The target, a CFEM domain-containing protein from Hypocreomycetidae (possibly a single domain of it): MHLTAAIVAFCAIAVSAQDLGGLPECAKPCFIDNFPKSGCSNPNDYSCLCQSKNYIEAVTGCVVQKCQGTDLLDARQWAAEKCKAAGHPI

The starting design, an 89-residue minibinder: SAEAILRELERILREAESAEEVVERIADFPERHRARNSRRMRQFIETFKDVVRIFRRRNRKIKNKKEQKRRIERIIRNFIPLFIELIED

Here is the predicted structure of the unmutated complex.
């Protein structure tokens, strides 16, 4: 039944949204697009994300290329604060 | 002046033999030039060191140190305009 399959797909999509409030706009695609490299199942699980060296390295490289000036510094600080709050300072 | 600072930064990039040397000379630059140690300058230095550390790790399979230095130089140049702004502040 088409309706049943659509409901399952919708629920899976809604669970995967990543919360990046407060992050400079130039950095948001870096976090979103590199999530598959994290090895984590939940894009809002900062305990997992902050322990993924592959994710941290990929996001950092992306941010350096996509962000300039104080946005670069603010994006790094945003990530550092998230990881500190999750118990895994970077 | 901005020109004198830029000339010194370009000299560092040209003369340094490794990414580690570039990081040390740029990180020491504010103290040598008696620049104000603002919150943004401290944030800059911390971020700069983190970024270089990450790129050194990503590039460790590259055996040619000149190529490693060139890749790091490309990244460092993204920081130069902000660094000059903070030094002159």
């Amino acid at each position: 039944m088409h309706l049943t399959a659509a409901i399952v797909a919708f629920c899976a999509i809604a669970v995967s949204a990543q919360d990046l409030g407060g992050l400079p706009e130039c950095a948001k695609p870096c976090f979103i697009d590199n999530f598959p490299k994290s090895g984590c199942s939940n894009p809002n699980d900062y305990s997992c994300l902050c322990q993924s060296k592959n994710y941290i390295e990929a996001v950092t490289g992306c941010v350096v290329q996509k962000c300039q000036g104080t946005d670069l510094l603010d994006a790094r600080q945003w990530a550092a604060e998230k990881c500190k709050a999750a118990g895994h300072p970077i | 002046s901005a020109e004198a600072i830029l000339r010194e930064l370009e000299r560092i990039l040209r003369e340094a033999e490794s990414a580690e040397e570039v990081v040390e000379r740029i990180a020491d630059f504010p103290e040598r030039h008696r620049a104000r140690n603002s919150r943004r300058m401290r944030q800059f230095i911390e971020t700069f060191k983190d970024v270089v550390r990450i790129f050194r790790r990503r590039n460790r399979k590259i055996k040619n140190k000149k190529e490693q230095k060139r890749r790091i130089e490309r990244i460092i140049r993204n920081f130069i305009p902000l660094f000059i702004e903070l030094i002159e502040d």

The site is a mostly helical surface. Its middle, formed by target Thr60, Gly61, Val64, Leu72 and Leu73, is largely nonpolar, with the charges of target Glu57, Asp74 and Arg76 around it. The binder lays its third helix along this surface, from Arg40 to Arg58, and adds Phe79 and Leu82 from its fourth. Nothing here has been measured: structures and outcomes alike are computed predictions. Every swap is in the binder, and each mutant is made from and compared with the baseline, the best design up to that point.

The first mutant combines p.Arg58Lys and p.Asn78Lys. Binder Arg58, on the third helix, rests against target Glu57, while binder Asn78, on the fourth, only grazes target Val64. Computed binding goes up sharply, and both swaps enter the baseline. Lys58 keeps the old contact, Lys78 settles against target Val64, and binder Arg53 gains a hydrogen bond to the backbone of target Ile90. Lysine's long hydrocarbon stem probably suits a valine better than a short polar amide does, though the credit cannot be divided between the swaps.

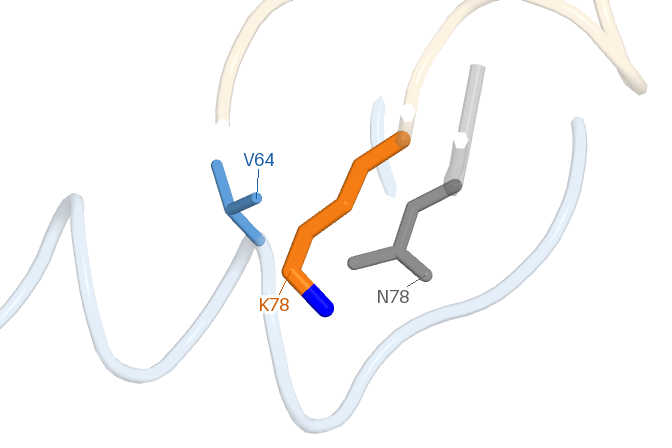
The p.Asn78Lys swap beside target Val64, with the old side chain in gray, the new one in orange and the target in blue. Here and below, any dashes link polar atoms that lie close in one sampled model; the text counts only contacts that most of the models share.

Next come p.Phe55Met and p.Leu82Phe. Binder Phe55 lies over target Thr60 and Gly61, and binder Leu82 meets target Gly69 and Leu73. Predicted binding is improved, so this pair is carried forward too. Met55 covers the same residues as the ring it replaces, while Phe82 keeps the leucine's partners and adds target Thr70. A broad aromatic face may fit well where the target's loop runs into a helix, and the flexible methionine could also contribute.

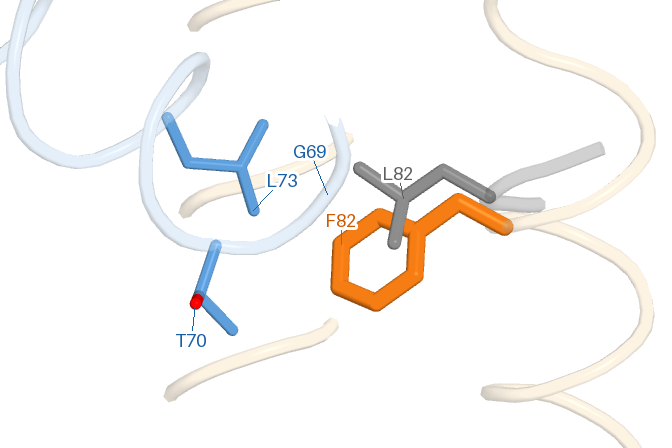
The p.Leu82Phe swap with target Gly69, Thr70 and Leu73.

With p.Ala35Gly and p.Phe44Leu, one swap falls on a loop residue with no lasting target contact and the other on a third-helix ring that leans on target Leu73. The calculation strongly disfavors this mutant. It cannot be placed reliably on the target, so there are no new contacts to read. A smaller side chain at 44 may cover the target leucine poorly, and glycine may loosen the loop.

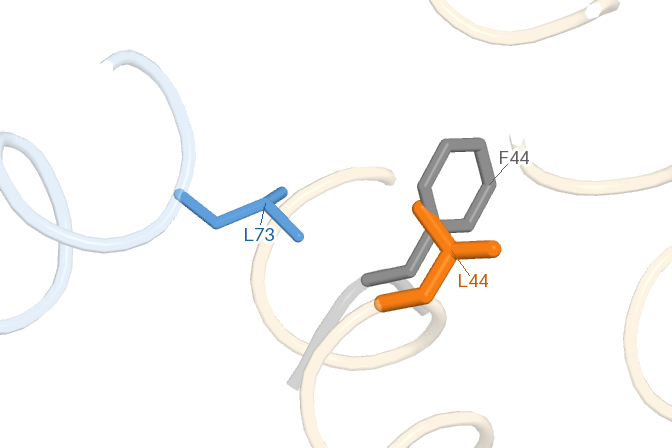
Binder position 44 and target Leu73, showing p.Phe44Leu.

The swaps p.Arg57Lys and p.Lys58Asp both face target Glu57, which binder Arg57 brushes and binder Lys58 lies against. Computed binding goes down steeply. Lys57 stays as marginal as the arginine, but Asp58 puts a negative charge close to the target's glutamate. Repulsion is the likely problem, and a new hydrogen bond from binder Lys78 to the backbone of target Gln65 does not make up for the pair.

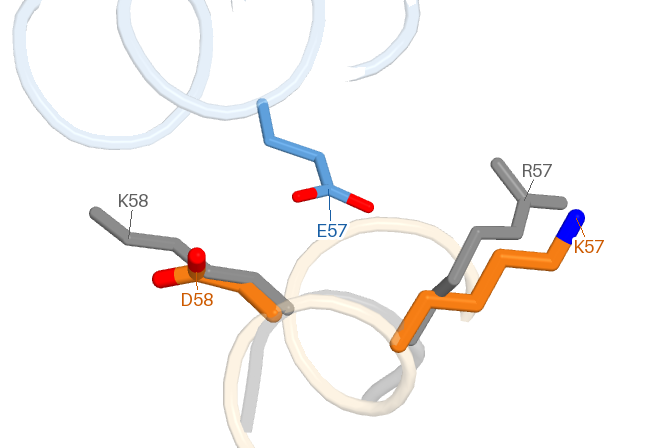
The p.Arg57Lys and p.Lys58Asp swaps around target Glu57.

Another mutant pairs p.Phe44Leu, at the contact with target Leu73, and p.Lys49Ala, at a third-helix position with no steady partner on the target. It is expected to be a much weaker binder. Leu44 hardly reaches target Leu73, binder Gln43 loses its hydrogen bond to that residue's backbone, and binder Arg40 lets go of target Thr70 and Asp74. Contacts appear elsewhere, from binder Arg57 to target Glu57 and binder Phe82 to target Leu72. The ring at 44 may help seat its end of the helix, although an indirect effect of Ala49 is possible.

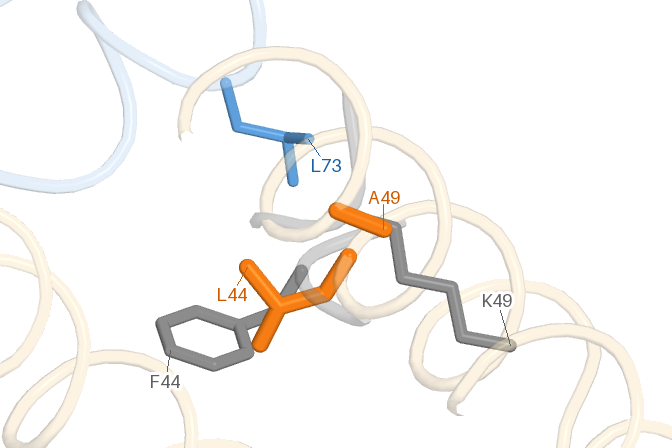
A view of p.Phe44Leu and p.Lys49Ala with target Leu73.

In p.Lys58Val with p.Glu73Ala, the old lysine touches target Glu57, and the old glutamate, on the binder's fourth helix, makes no sustained target contact. Predicted binding is greatly reduced. Val58 still meets target Glu57, but farther off, binder Arg40 leaves target Thr70 and binder Gln43 loses its hydrogen bond to target Asp74. Removing a positive charge beside a glutamate plausibly costs something; any effect of Ala73 on the binder's own fold is not visible in these contacts.

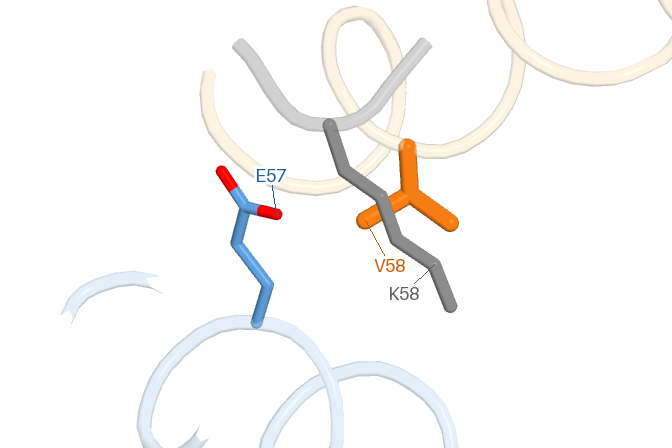
The p.Lys58Val swap next to target Glu57.

The next pair is p.Asp50Ala and p.Phe79Tyr. Binder Asp50 lies against target Arg76 and forms a salt bridge with it, and binder Phe79 sits on target Leu72. The result is a large drop in computed binding. Ala50 only skims the arginine. Tyr79 keeps target Leu72, adds target Gln68 and Gly69, and hydrogen-bonds to the backbone of target Cys67, while binder Ile75 replaces Lys78 against target Val64. Accommodating the hydroxyl may shift the fourth helix unfavorably, but the extra contacts alone would not suggest a loss, and neither swap is isolated.

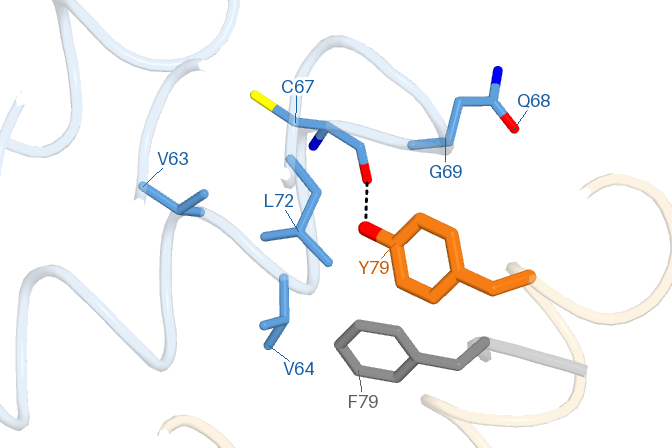
The p.Phe79Tyr swap among target Val64, Cys67, Gln68, Gly69 and Leu72.

Then p.Lys58Asn and p.Phe82Ala change the lysine beside target Glu57 and the ring spanning target Gly69, Thr70 and Leu73. This mutant is heavily disfavored by the calculation. Asn58 scarcely reaches its partner, and Ala82 retains only target Gly69. Binder Arg40 and Gln43 also give up some of their contacts with target Thr70, Leu73 and Asp74. Both replacements are probably too short to fill the space, thinning the interface at each end.

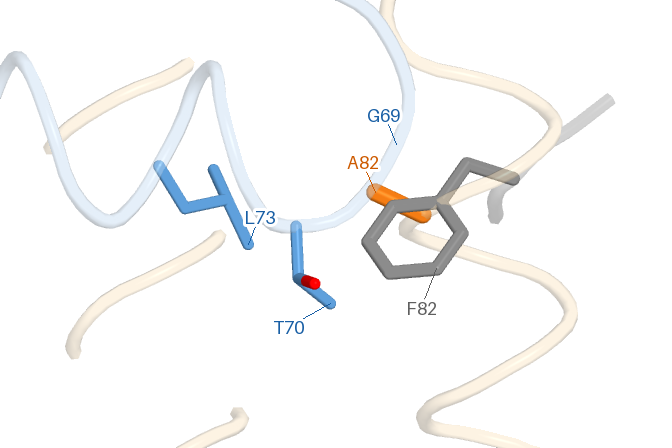
Target Gly69, Thr70 and Leu73 beside the p.Phe82Ala swap.

The swaps p.Arg40Tyr and p.Gln43Glu sit a helical turn apart. Binder Arg40 touches target Thr70 and Leu73 and forms a salt bridge with target Asp74. Binder Gln43 lies on target Leu73 and Gln77, hydrogen-bonding to the former's backbone and to target Asp74 and Gln77. Predicted binding falls far below the baseline, and no trustworthy arrangement of the complex emerges. Charge is a reasonable explanation, since the target's aspartate loses a positive partner and is offered a negative neighbor.

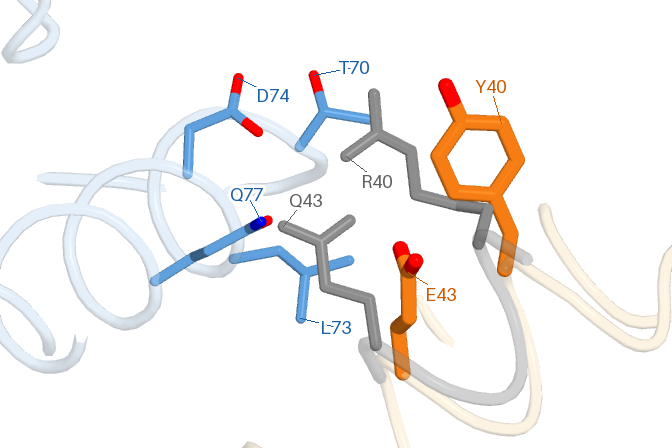
The p.Arg40Tyr and p.Gln43Glu swaps with target Thr70, Leu73, Asp74 and Gln77.

In the following mutant, p.Gln43Tyr replaces that same hydrogen-bonding glutamine, and p.Asp50Asn replaces the salt-bridge partner of target Arg76. A much weaker binder is expected. Tyr43 keeps the backbone bond to target Leu73 and still touches target Gln77, but the other hydrogen bonds go, and binder Arg40 comes away from target Thr70 and Asp74. Asn50 stays against the target arginine without the charge pairing. The bulky tyrosine may be disrupting the polar network around target Asp74, though its share of the loss is uncertain.

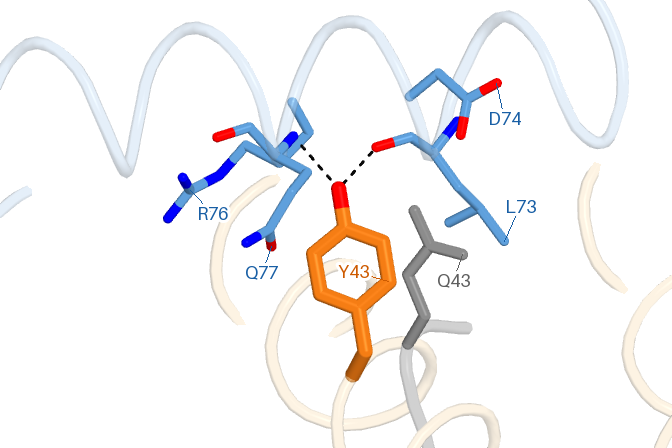
The p.Gln43Tyr swap facing target Leu73, Asp74, Arg76 and Gln77.

Two leucines arrive with p.Ile54Leu and p.Lys58Leu. Binder Ile54 nestles among target Ile56, Glu57 and Thr60, sharing the glutamate with binder Lys58. Computed binding goes down by a wide margin. Leu54 holds only target Ile56, and Leu58 touches target Lys53 and Glu57. Binder Arg60 comes near the similarly charged target Lys53, while the salt bridge from binder Arg40 and the backbone bond from binder Gln43 disappear. The altered branching at 54 and lost charge at 58 may reseat the whole helix.

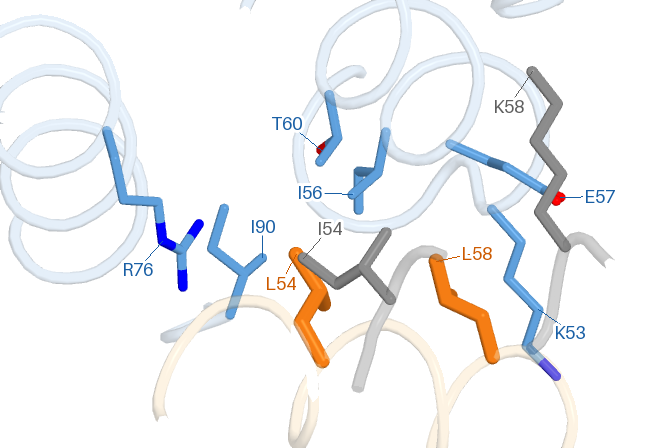
The p.Ile54Leu and p.Lys58Leu swaps with target residues including Lys53, Ile56, Glu57 and Thr60.

Now p.Met55Leu is combined with p.Phe79Tyr. The methionine covers target Thr60 and Gly61, and the phenylalanine contacts target Leu72. The calculation disfavors the pair strongly. Leu55 loses target Gly61. Tyr79 touches target Gln68 and Leu72 and hydrogen-bonds to the backbone of target Val64 and Cys67, and once more binder Ile75 takes over from Lys78 at target Val64. Seeing this rearrangement in both tyrosine mutants suggests that the hydroxyl finds its partners at the expense of the overall fit.

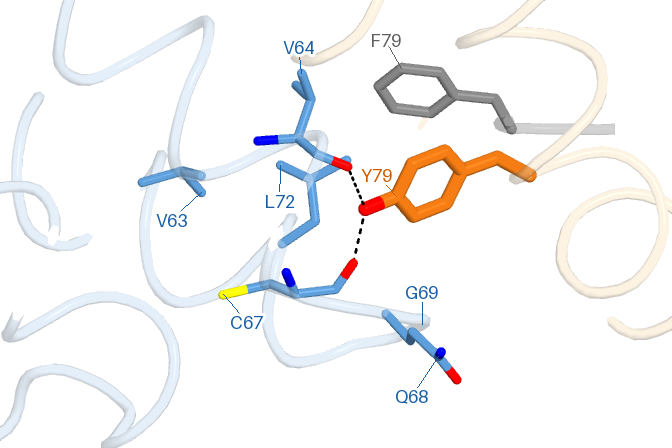
Binder position 79, showing p.Phe79Tyr with target Val64, Cys67, Gln68 and Leu72.

The same p.Met55Leu, over target Thr60 and Gly61, is next paired with p.Ile75Val, at a fourth-helix residue that just brushes target Val64. Predicted binding is reduced, though less severely. Val75 makes fuller contact with the target valine, but Leu55 has no steady contact at all. Branched leucine seems less able than methionine, or the original phenylalanine, to lie over the shallow surface at target Gly61.

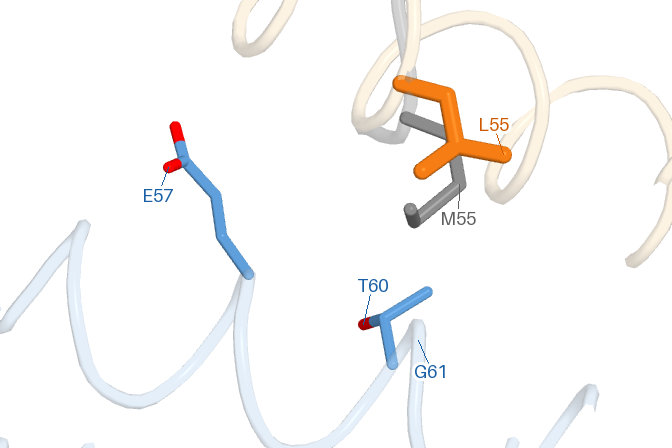
The p.Met55Leu swap near target Glu57, Thr60 and Gly61.

The swaps p.Phe44Leu and p.Phe82Val change two rings that share target Leu73, the second also covering target Gly69 and Thr70. Computed binding drops a long way. Both new residues still touch target Leu73, but Val82 misses target Thr70, binder Gln43 loses its hydrogen bond to target Asp74, and binder Asp50 sits less closely on target Arg76. Smaller aliphatic side chains probably cannot supply the surface that the rings do.

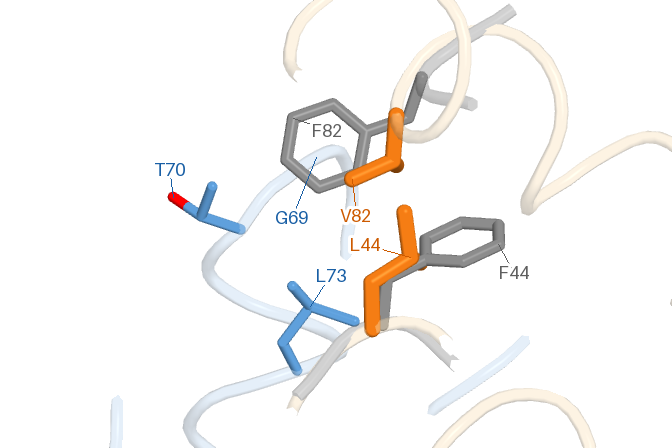
The p.Phe44Leu and p.Phe82Val swaps with target Gly69, Thr70 and Leu73.

Another mutant carries p.Phe44Tyr and p.Arg53Val. Binder Phe44 rests on target Leu73; binder Arg53 hydrogen-bonds to the backbone of target Ile90 while lying near the like charge of target Arg76. It is expected to bind far more weakly, and its position on the target is too uncertain to interpret. A hydroxyl may be unwelcome in the nonpolar contact at 44, and valine is a poor helix former whose side chain cannot make the arginine's hydrogen bond.

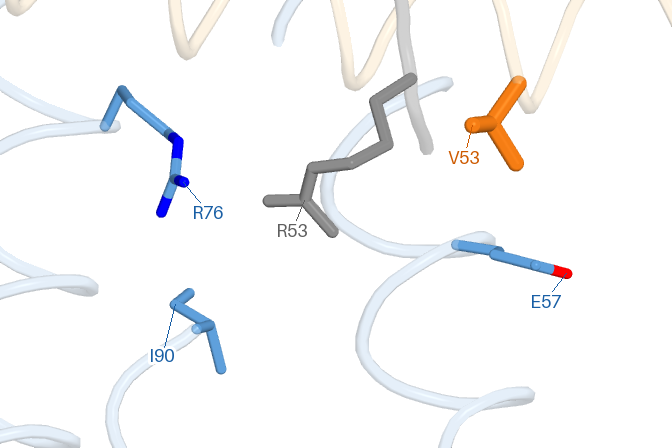
The p.Arg53Val swap with target Glu57, Arg76 and Ile90.

Bringing p.Phe44Leu and p.Lys58Val together alters the contacts with target Leu73 and Glu57, respectively. Predicted binding is much reduced. Yet both new residues keep their partners, and the only loss is binder Gln43's close fit against target Gln77. The contacts do not explain a fall this large, although it agrees with the other mutants carrying either swap.

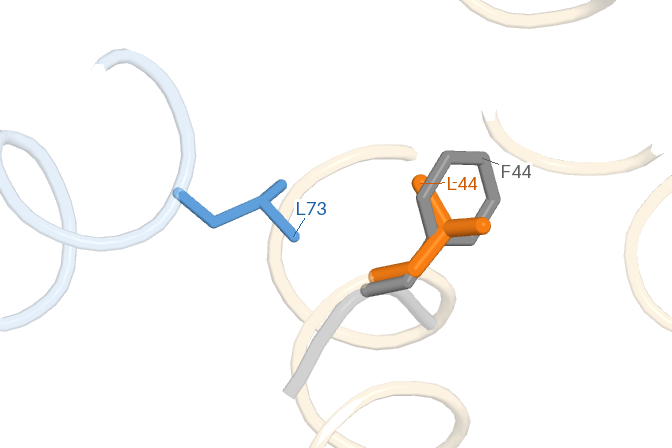
The p.Phe44Leu swap alongside target Leu73.

With p.Arg40Asp and p.Gln43Arg, the residues replaced are the arginine salt-bridged to target Asp74 and the glutamine bonded to target Leu73, Asp74 and Gln77. Predicted binding is essentially unchanged, and the baseline stays as it is. Asp40 only grazes target Thr70 and Leu73, but Arg43 takes over the salt bridge, lies on target Leu73 and hydrogen-bonds to target Gln77. The target's aspartate apparently accepts a positive partner from either turn of the helix.

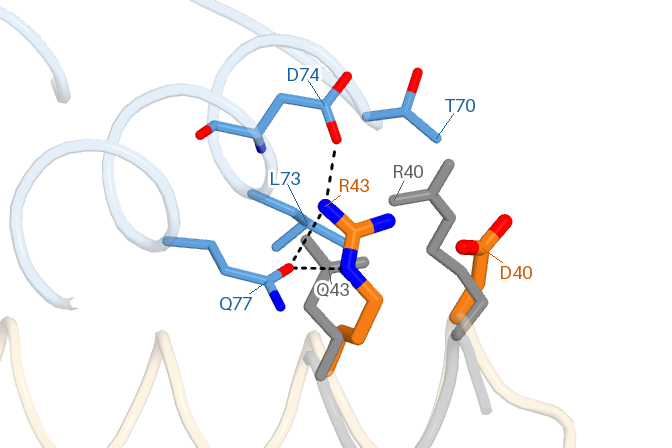
Target Thr70, Leu73, Asp74 and Gln77 around p.Arg40Asp and p.Gln43Arg.

The pair p.Arg53Lys and p.Arg57Pro replaces one arginine that bonds to the backbone of target Ile90 and another that lightly touches target Glu57. Computed binding goes down drastically, leaving no dependable model of the complex. Proline is the likelier cause, since it lacks a backbone amide hydrogen and can distort the helix carrying most of the interface, but the lysine may contribute.

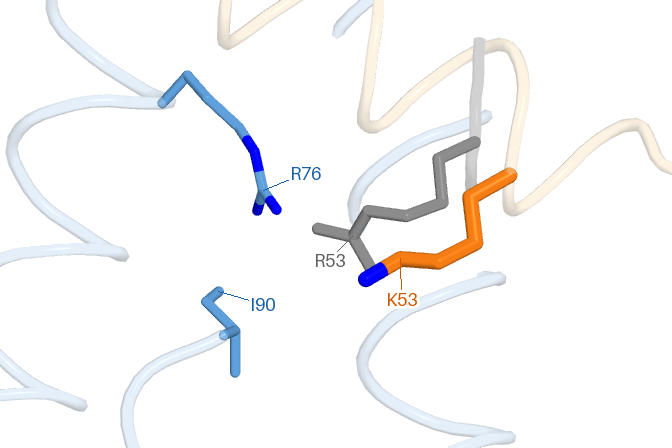
The p.Arg53Lys swap with target Arg76 and Ile90.

In p.Asp50Ala with p.Asn59Leu, the old aspartate forms the salt bridge to target Arg76, and the old asparagine, also on the third helix, has no regular target contact. The calculation favors this mutant, and it becomes the baseline. Ala50 rests against target Arg76, Leu59 stays clear of the target, and binder Gln43 fits less closely on target Gln77. These contacts do not account for the gain. Both new residues are better helix formers, so they may steady the third helix. The salt bridge is evidently dispensable here, which points toward Tyr79 in the earlier loss with Ala50, unless Leu59 is compensating.

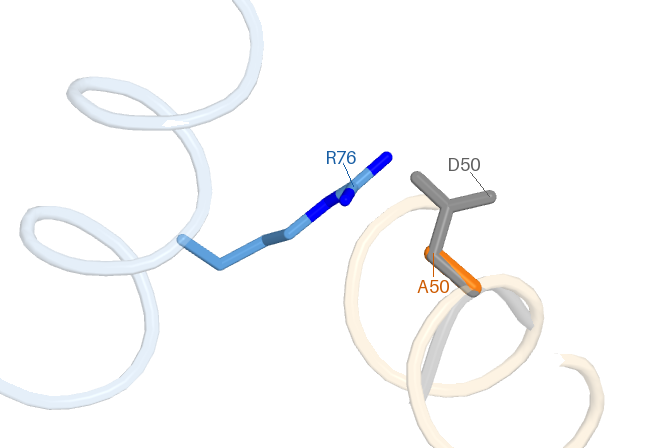
The p.Asp50Ala swap beside target Arg76.

That mutant is the best overall and is expected to be a much stronger binder than the starting design. It carries p.Asp50Ala, p.Phe55Met, p.Arg58Lys, p.Asn59Leu, p.Asn78Lys and p.Leu82Phe.

Its sequence: SAEAILRELERILREAESAEEVVERIADFPERHRARNSRRMRQFIETFKAVVRIMRRKLRKIKNKKEQKRRIERIIRKFIPFFIELIED

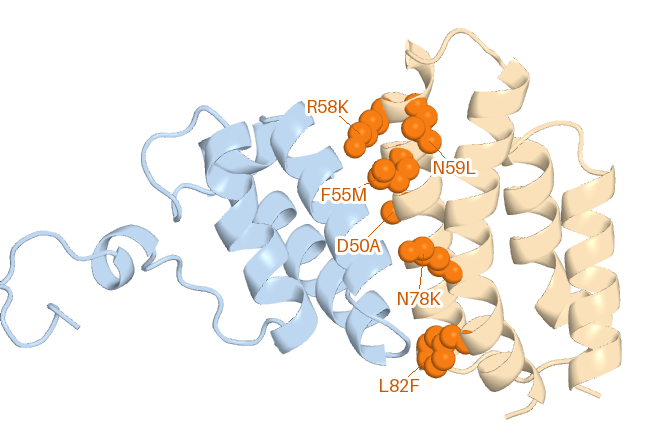
The whole final complex, with the target in pale blue, the binder in pale orange and the side chains that differ from the start as orange spheres.

What the predictions favor against this target is a well-fitted nonpolar center with a positive charge at each end. Because the swaps come in pairs, the preferences at single positions remain inferences. In the binder, Phe44 and Phe82 cover target Leu73, helped by Thr47, and Phe79 sits on target Leu72. Binder Ile54 and a flexible Met55 fit the surface around target Thr60, while binder Val51 and the long Lys78 meet target Val64. At one end, target Asp74 appears to want an arginine, either at binder position 40 supported by Gln43 or at 43 itself. At the other, target Glu57 is best served by binder Lys58. Position 50 needs no acid when alanine there is accompanied by Leu59.

The predictions argue against shrinking the binder's rings at 44 and 82, tyrosine at 44 or 79, leucine at 54 or 55, and acidic or neutral residues at 58. They also disfavor proline in the third helix and leaving target Asp74 without a positive partner. An added hydrogen bond is no reason by itself to keep a swap, since computed binding seems to depend more on keeping both helices well seated.